# Editing a nanobody against a TRAF6-like protein from Hydra

Target sequence: MESLDAEKFGGFDVHFLQELSDDHECPICKLALRKPILTKCGHRLCLSCSEEMRKRKNGVLVCPLDNTNLKPEQTFRDKAIERAVLQLKVKCNNFLKSCQWTGELKRIDV

Starting nanobody (VHH): DVQLQESGGGLVQAGGSLRLSCAASGSISSALSPGWWRQAPGKEREFVARIFVGRSTKLADSVKGRFTISIDSAENTLALQMNRLKPEDTAVYYCFAIYDRLYWGQGTQVTVSS

Backbone model:
């Protein structure tokens, strides 16, 4: 079973075994960060959420947490947080498969 | 730029229902993430529900199964249907919506008596 979507919009909507820390949650979609970016003001968003906000403000991202205007060069892909989120433990969707599997997030999104 | 106005709050007995509405000066169906937060007296603001990109809903665990969030495109409103209300749901409920940035409403009081 694999994902049919080539590009997912927003974060990961999965069941984590532990409570998701604020550092790993996107404030726009309220889901686990997918392809996180780090802003110069120190906040993180999913890449796709940030791109959608930029489209609505002529290429300018406004940080949803502190209203800082962010140019593209003031945001950076955060590969360290991306790896941390992908290593978080999740469980399979019990409604869809009635399974007891648990494992790292990266194994589900393959 | 966008103004949000809540309505539908009030006093209700435990077990009852209320429906909150949030009217927007812009198109609510085009919002990236409209939703609701609440704040009880002396407590921090708490997430309640949101609709992401008009189709993906999320509700706080404390309200799952009791609350439903929806958009009425014809009325240009965001709605929160609150069923089986508990005294713990007593709070000021704030509409929010993310378009190009985050916008907040002024809030509407919900009081649930036991």
């Amino acid at each position: 079973m694999e994902s049919l979507d080539a590009e997912k919009f927003g974060g990961f909507d999965v069941h984590f075994l532990q409570e998701l820390s604020d550092d790993h949650e996107c404030p726009i979609c309220k889901l686990a960060l997918r392809k996180p970016i780090l802003t110069k003001c120190g906040h993180r968003l999913c890449l796709s959420c940030s791109e959608e906000m930029r489209k609505r403000k002529n290429g300018v991202l406004v940080c949803p947490l502190d209203n800082t205007n962010l140019k593209p060069e003031q945001t950076f892909r955060d590969k360290a947080i991306e790896r941390a989120v992908l290593q978080l433990k999740v469980k399979c969707n019990n409604f869809l498969k009635s399974c007891q599997w648990t494992g790292e997030l990266k194994r589900i999104d393959v | 730029d966008v103004q949000l106005q809540e309505s539908g709050g009030g006093l209700v007995q435990a077990g009852g229902s209320l429906r909150l509405s949030c009217a927007a000066s812009g198109s609510i169906s085009s919002a990236l993430s409209p939703g609701w937060w609440r704040q009880a007296p002396g407590k921090e603001r708490e997430f309640v529900a949101r609709i992401f990109v008009g189709r993906s809903t999320k509700l706080a665990d404390s309200v799952k199964g009791r609350f439903t969030i929806s958009i009425d495109s014809a009325e240009n409103t965001l709605a929160l249907q609150m069923n089986r209300l508990k005294p713990e749901d007593t709070a000021v409920y704030y509409c929010f919506a993310i378009y190009d940035r985050l916008y907040w409403g002024q809030g509407t009081q919900v009081t649930v008596s036991s």

The target is TNF receptor-associated factor 6-A-like from Hydra vulgaris, possibly a single domain of it. Numbering runs sequentially along each chain, not by an antibody scheme. Every structure and binding outcome here comes from prediction, and none from measurement.

The site on the target combines helical residues (Cys49, Glu52, Met53, Arg56), loop residues (including Phe9, Gly10, Glu25, Ile28, Cys29, Lys30, Lys57 and Pro64) and the strand residues Val62 and Asn67. The nanobody meets it with all three CDR loops and its framework residue Phe47. Each design edits the incumbent, the best nanobody so far, and is compared with it.

## The loops around the target's Arg56

Q: What does Ala31Gln/Arg55Gln/Tyr99Phe, one edit in each CDR, do?

A: Computed binding goes down. In the starting design, binder Ala31 grazes target Arg56, Arg55 grazes target Phe9, and Tyr99 lies lightly against target Met53 and Arg56. The variant has no reliable pose, and these faint contacts do not reveal which edit is responsible.

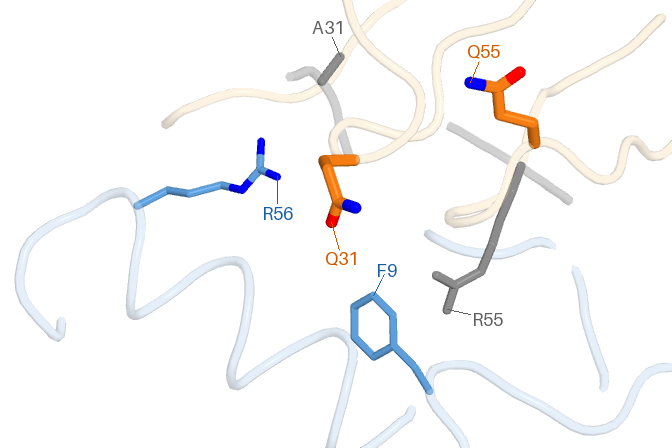
Arg55Gln and Ala31Gln on the earlier pose near target Phe9 and Arg56, with old side chains gray, new ones orange and target residues blue. Only one of the repeated predictions is pictured each time, with dashes for its possible hydrogen bonds; the text counts only contacts that most of the models share.

Q: How does Tyr99His fare in CDR3?

A: It is predicted to be harmful. Histidine offers a smaller, more polar ring where tyrosine brushed target Met53 and Arg56. The complex becomes uncertain, and so light an original contact does little to explain why.

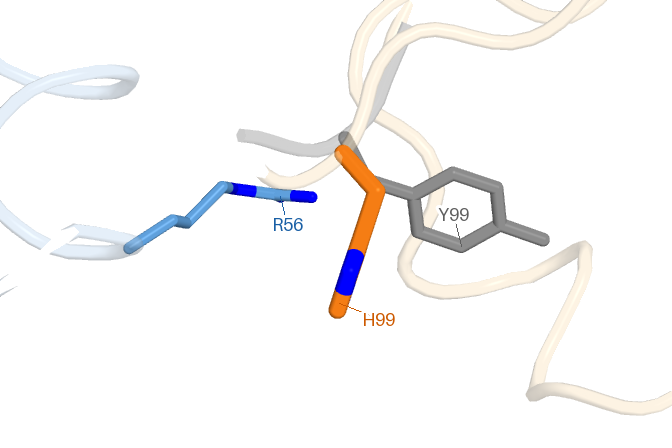
Tyr99His laid onto the earlier pose, with target Arg56.

Q: What about Leu32Ala/Ser33Lys/Asp100Gly?

A: The modelled interaction gets weaker, with no dependable placement. Binder Leu32 rested on target Phe9, Ile28 and Glu52, and Ser33 hydrogen-bonded to the backbone of target Ile28. Binder Asp100 lay against target Arg56 and Lys57, forming a salt bridge with the lysine. Lost nonpolar surface, a bulkier position 33 or the missing charge could each contribute.

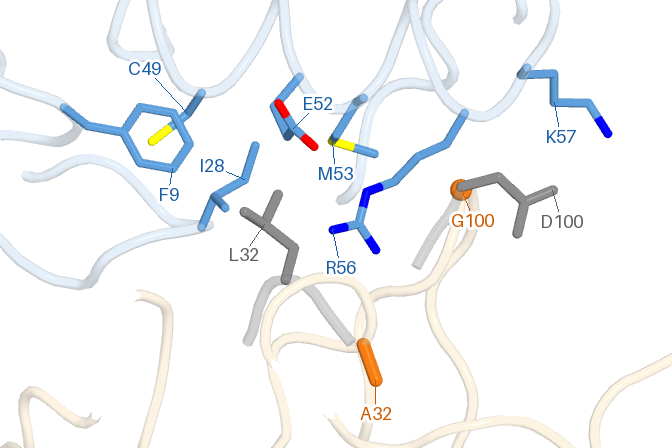
Leu32Ala and Asp100Gly on the earlier pose, with target residues including Phe9, Ile28, Arg56 and Lys57.

Q: Does Ala31Gly in CDR1 make a difference?

A: It scores below the incumbent. The alanine only skims target Arg56, yet without its methyl group the nanobody is no longer placed with confidence. Glycine frees the backbone, so a looser CDR1 is a possible cause.

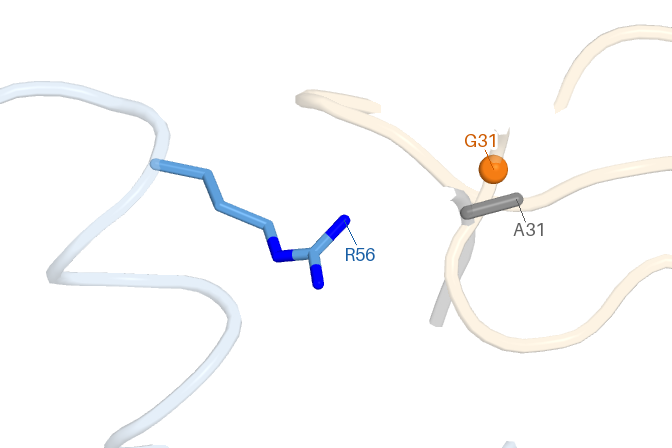
Ala31Gly on the earlier pose, beside target Arg56.

## CDR2 and CDR1 at the target's loops

Q: What happens with Lys58Asp in CDR2?

A: The result is a poorer predicted binder, with an uncertain pose. Binder Lys58 forms a salt bridge with target Glu25, lies along target Lys30 and hydrogen-bonds to its backbone. Aspartate is much shorter and brings a negative charge toward the glutamate, probably turning attraction into repulsion.

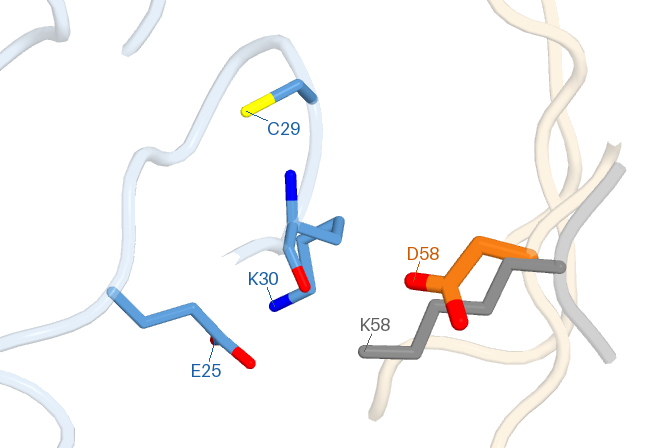
Lys58Asp with target Glu25, Cys29 and Lys30.

Q: How does Leu32Phe/Val53Tyr/Asp100Gln compare?

A: Computed binding drops, and no convincing complex emerges. Binder Leu32 and Val53 both sat against target Phe9, where two aromatic rings may be too bulky. Glutamine also gives up the salt bridge from binder Asp100 to target Lys57, so the cause cannot be narrowed to one edit.

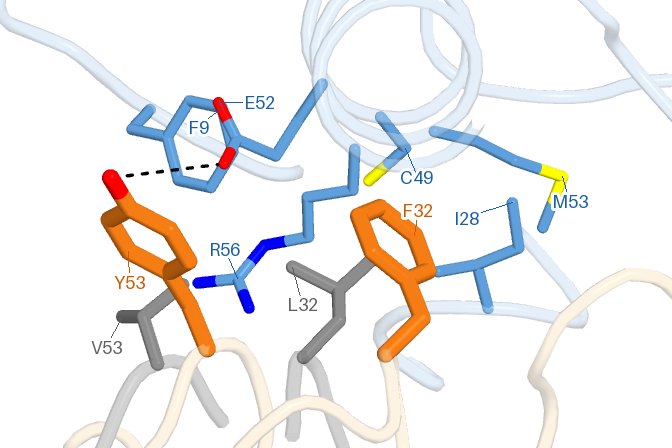
Leu32Phe and Val53Tyr among target Phe9, Ile28, Cys49, Glu52, Met53 and Arg56.

Q: What is the effect of Arg55Gly in CDR2?

A: The edit is predicted to be harmful. The arginine makes only glancing contact with target Phe9, too little to explain why the pose becomes doubtful. Its charge or its influence on the loop's shape may matter instead.

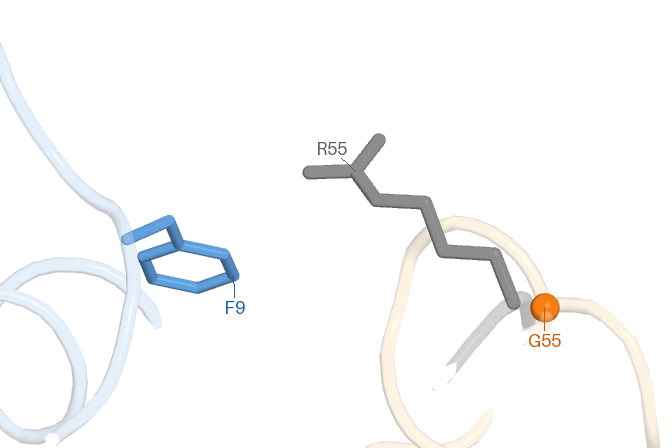
Arg55Gly on the earlier pose, near target Phe9.

Q: And Leu32Gln in CDR1?

A: The modelled interaction weakens, leaving no trustworthy pose. Glutamine is close to leucine in size but brings a polar amide to a spot beside target Phe9 and Ile28. This suggests that binder position 32 needs a hydrophobic side chain.

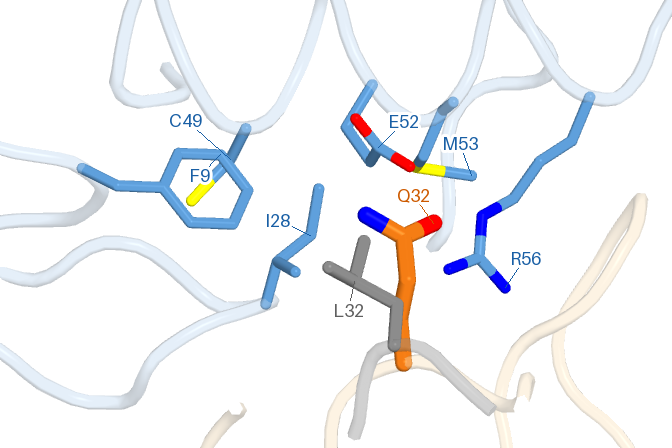
Leu32Gln on the earlier pose, with target residues including Phe9, Ile28 and Glu52.

Q: What comes of Leu32Ile/Val53Leu/Tyr99His?

A: Computed binding goes up sharply, and this design becomes the incumbent. Where binder Leu32 met target Phe9, Ile28 and Glu52, Ile32 lies against the helical residues Glu52, Met53 and Arg56. Binder Leu53 keeps the contact with target Phe9, and His99 brushes target Met53 and Arg56 as tyrosine did.

Reshaped aliphatic side chains may fit this surface more closely. Tyr99His alone was predicted to be harmful, so the gain appears to need at least one of the other edits, but neither is tested alone.

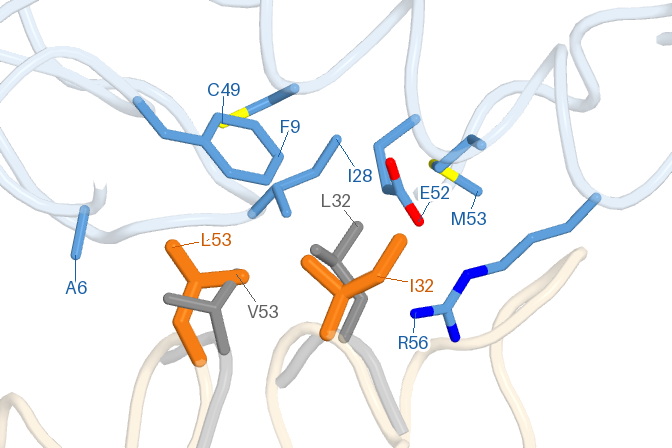
Leu32Ile and Val53Leu with target residues including Phe9, Glu52, Met53 and Arg56.

## Binder positions 31 and 52 and their surroundings

Q: Where does Ala31Glu/Ser56His/Asp100Gly land?

A: It scores far below the new incumbent and lacks a settled pose. Binder Ala31 and Ser56 only skimmed target Arg56 and Asp13, respectively. The salt bridge from binder Asp100 to target Lys57 is the clearest thing removed, although the larger side chains at 31 and 56 could also interfere.

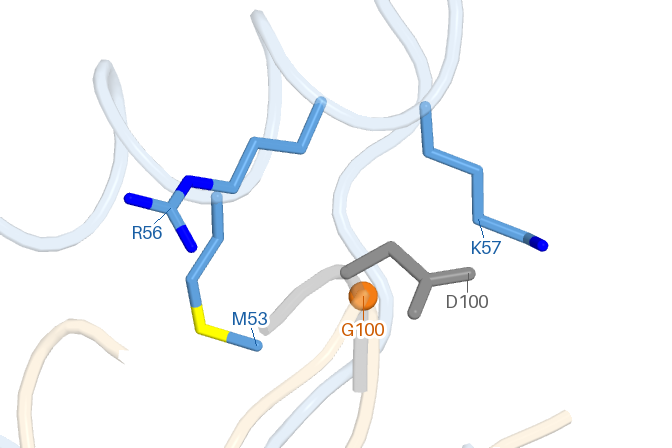
Asp100Gly on the earlier pose, with target Met53, Arg56 and Lys57.

Q: What does Ala31Pro do?

A: The modelled interaction gets much weaker, and the placement is unreliable. The slight contact with target Arg56 hardly accounts for that. Proline restricts the backbone and removes its amide hydrogen. Since glycine also loses here, CDR1 may depend on a shape that alanine supports.

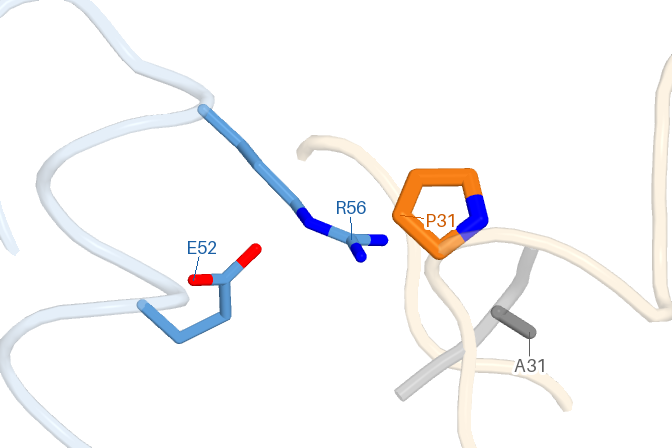
Ala31Pro on the earlier pose, near target Glu52 and Arg56.

Q: How about Ala31Val/Phe52Ser/Asp100Thr?

A: This is a far poorer predicted binder, with no clear pose. Binder Phe52 in CDR2 covers target Phe9, Gly10, Cys29 and Cys49, a patch that a small, polar serine could hardly fill. The design also adds bulk beside target Arg56 and removes the charge paired with target Lys57, so all three edits remain suspects.

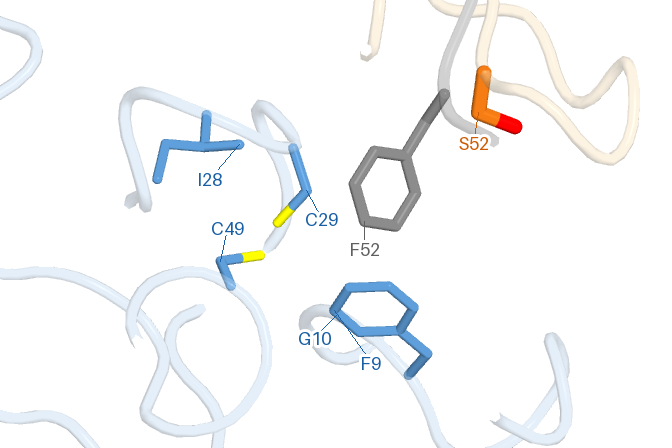
Phe52Ser on the earlier pose, with target Phe9, Gly10, Ile28, Cys29 and Cys49.

Q: What follows from Phe52Arg/Arg55Trp/His99Val?

A: Computed binding falls steeply, and the complex is uncertain. Arginine brings a charge to the largely nonpolar patch that binder Phe52 covered, a plausible mismatch. Binder Arg55 only grazed target Ala6 in this incumbent, and His99 grazed target Met53 and Arg56, but their replacements may contribute too.

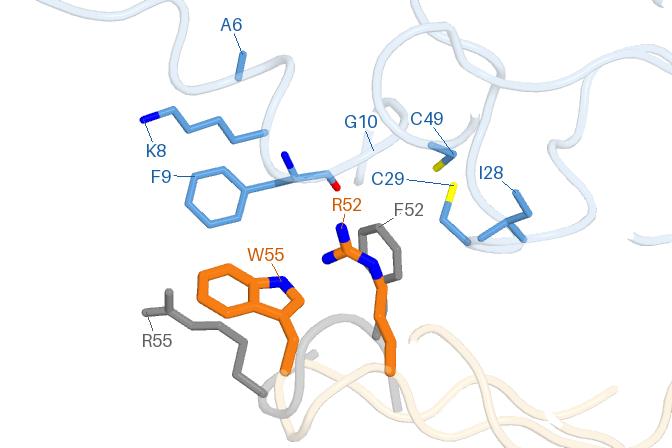
Phe52Arg and Arg55Trp with target residues including Ala6, Phe9, Gly10, Cys29 and Cys49.

## The rim and centre of the interface

Q: Does Ser30Asp in CDR1 change anything?

A: It is predicted to be harmless, scoring about level with the incumbent, which stays. Binder position 30 hydrogen-bonds to target Arg56 through its backbone, and aspartate does so just as serine does. Binder His99 settles more closely against that arginine, without a clear benefit.

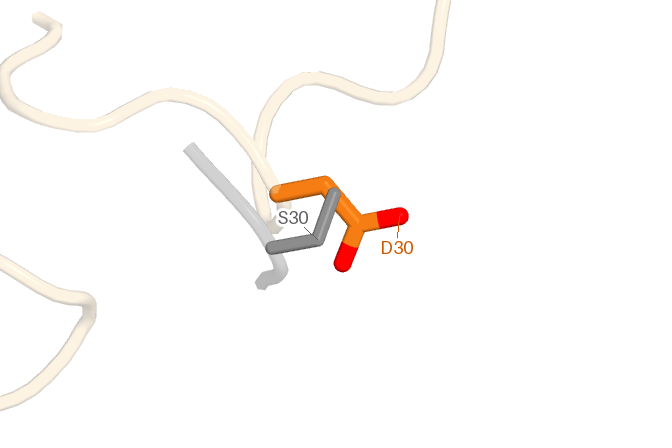
Ser30Asp, with no target residue close enough to be drawn.

Q: What does Leu102Ile do in CDR3?

A: The edit is predicted to be helpful and is carried forward. Leucine lightly touched target Pro64, while isoleucine brushes both Pro64 and Asn67. Branching nearer the backbone may suit this edge or steady the loop, though such faint contacts only partly explain the gain.

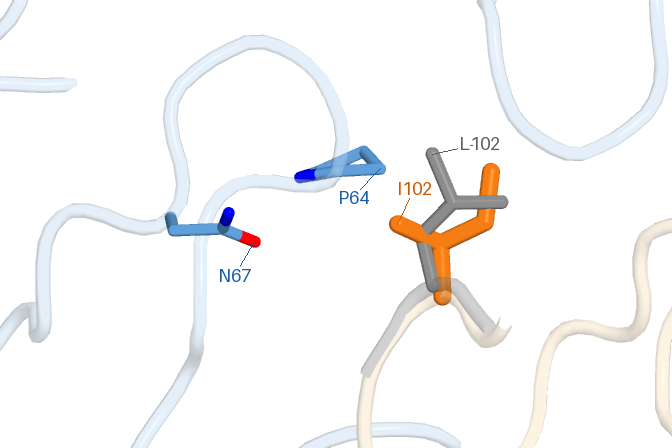
Leu102Ile beside target Pro64 and Asn67.

Q: How does Phe52Leu fare in CDR2?

A: It scores far below the incumbent, with no credible pose. Leucine is still hydrophobic but lacks the broad, flat ring that lay over target Phe9, Gly10, Cys29 and Cys49. This lone edit suggests that the patch needs the ring's size and shape, in keeping with the serine and arginine designs.

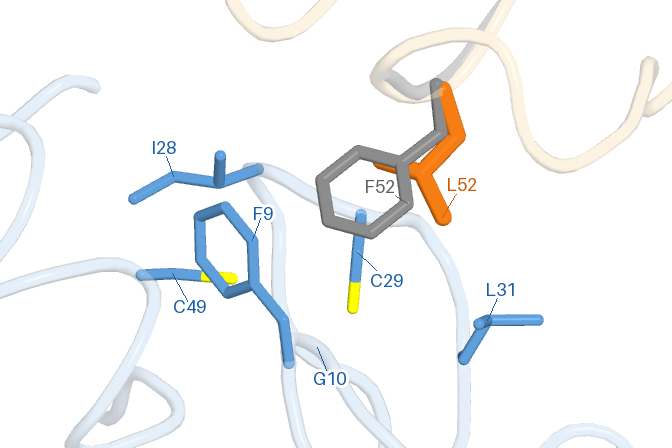
Phe52Leu on the earlier pose, with target residues including Phe9, Gly10, Cys29 and Cys49.

Q: What does Ser30Asp do alongside binder Ile102?

A: Computed binding is again essentially unchanged, and the edit is not kept. The backbone hydrogen bond to target Arg56 persists, and the added negative charge forms no salt bridge with it.

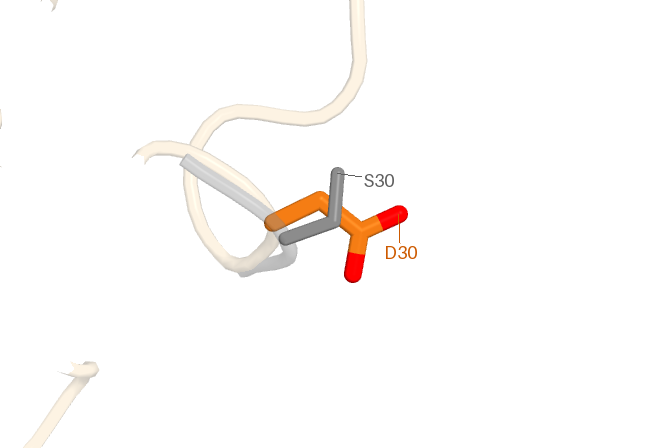
Ser30Asp, with no target residue within drawing range.

Q: What is the effect of Pro34Thr in CDR1?

A: The modelled interaction gets stronger, making this the incumbent. Neither proline nor threonine has a lasting contact with the target, but neighbouring binder Ser33 now nestles against target Ile28. The benefit is probably indirect, with release of proline's backbone constraint letting CDR1 settle.

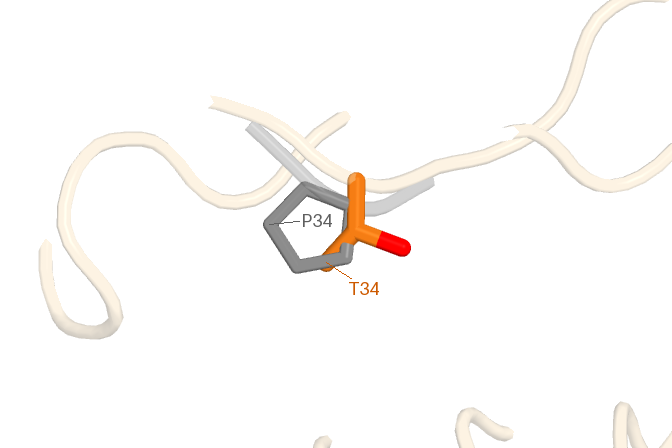
Pro34Thr, with no target residue near enough to show.

Q: What about Ser30Ala?

A: It is about as good a predicted binder as the incumbent, which remains in place. Alanine lacks serine's hydroxyl but keeps the backbone hydrogen bond to target Arg56, so the side chain appears to matter little.

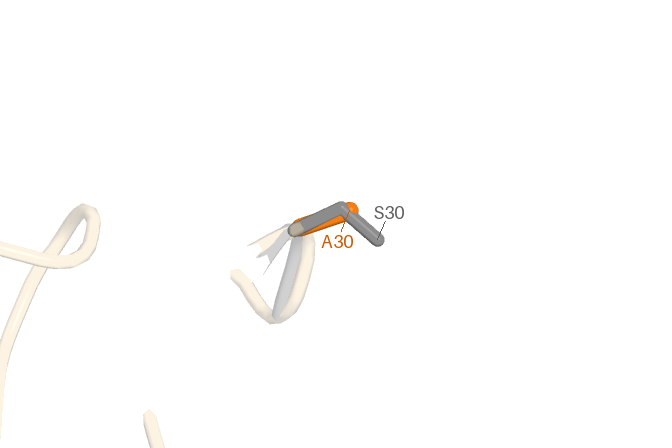
Ser30Ala, shown without target residues because none is close enough.

## The whole interface

The best design is Leu32Ile/Pro34Thr/Val53Leu/Tyr99His/Leu102Ile, a far better predicted binder than the start, with a confidently modelled interface. In this complex, binder His99 hydrogen-bonds to target Arg56, and Ile102 rests on target Pro64.

Final nanobody: DVQLQESGGGLVQAGGSLRLSCAASGSISSAISTGWWRQAPGKEREFVARIFLGRSTKLADSVKGRFTISIDSAENTLALQMNRLKPEDTAVYYCFAIHDRIYWGQGTQVTVSS

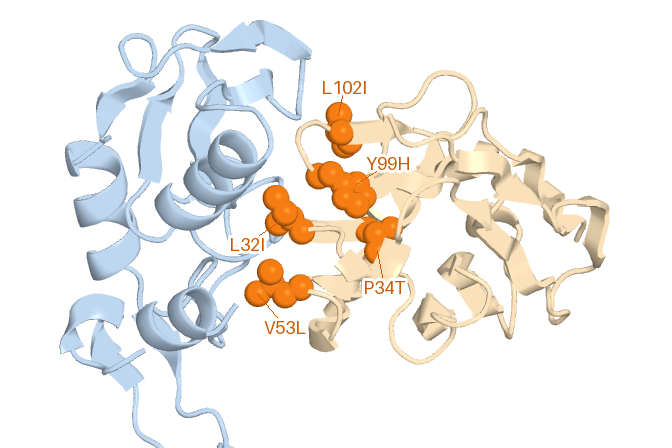
The whole final complex, with the target pale blue, the binder pale orange and side chains that differ from the start as orange spheres.

The predictions favor a hydrophobic centre. Binder Phe52 supplies an aromatic ring over target Phe9, Gly10, Cys29 and Cys49. Around it, aliphatic binder residues fit well: Ile32 on the target helix, Leu53 on target Phe9, and Ile98 on target Ile28 and Met53. Isoleucine is also favored at binder position 102, on the rim.

They also favor complementary charges, with binder Lys58 facing target Glu25 and binder Asp100 facing target Lys57, although Asp100 is never edited alone. Binder Ser33 and Arg50 hydrogen-bond to the target backbone at Ile28 and Cys29. In CDR1, the models prefer alanine at 31 and threonine over proline at 34, while position 30 accepts serine, aspartate or alanine.

In the binder, the predictions argue against losing the ring at 52, putting a polar side chain at 32, reversing the charge at 58, using glycine or proline at 31, and replacing Arg55. Histidine at 99 is supported only in the company of Ile32 and Leu53.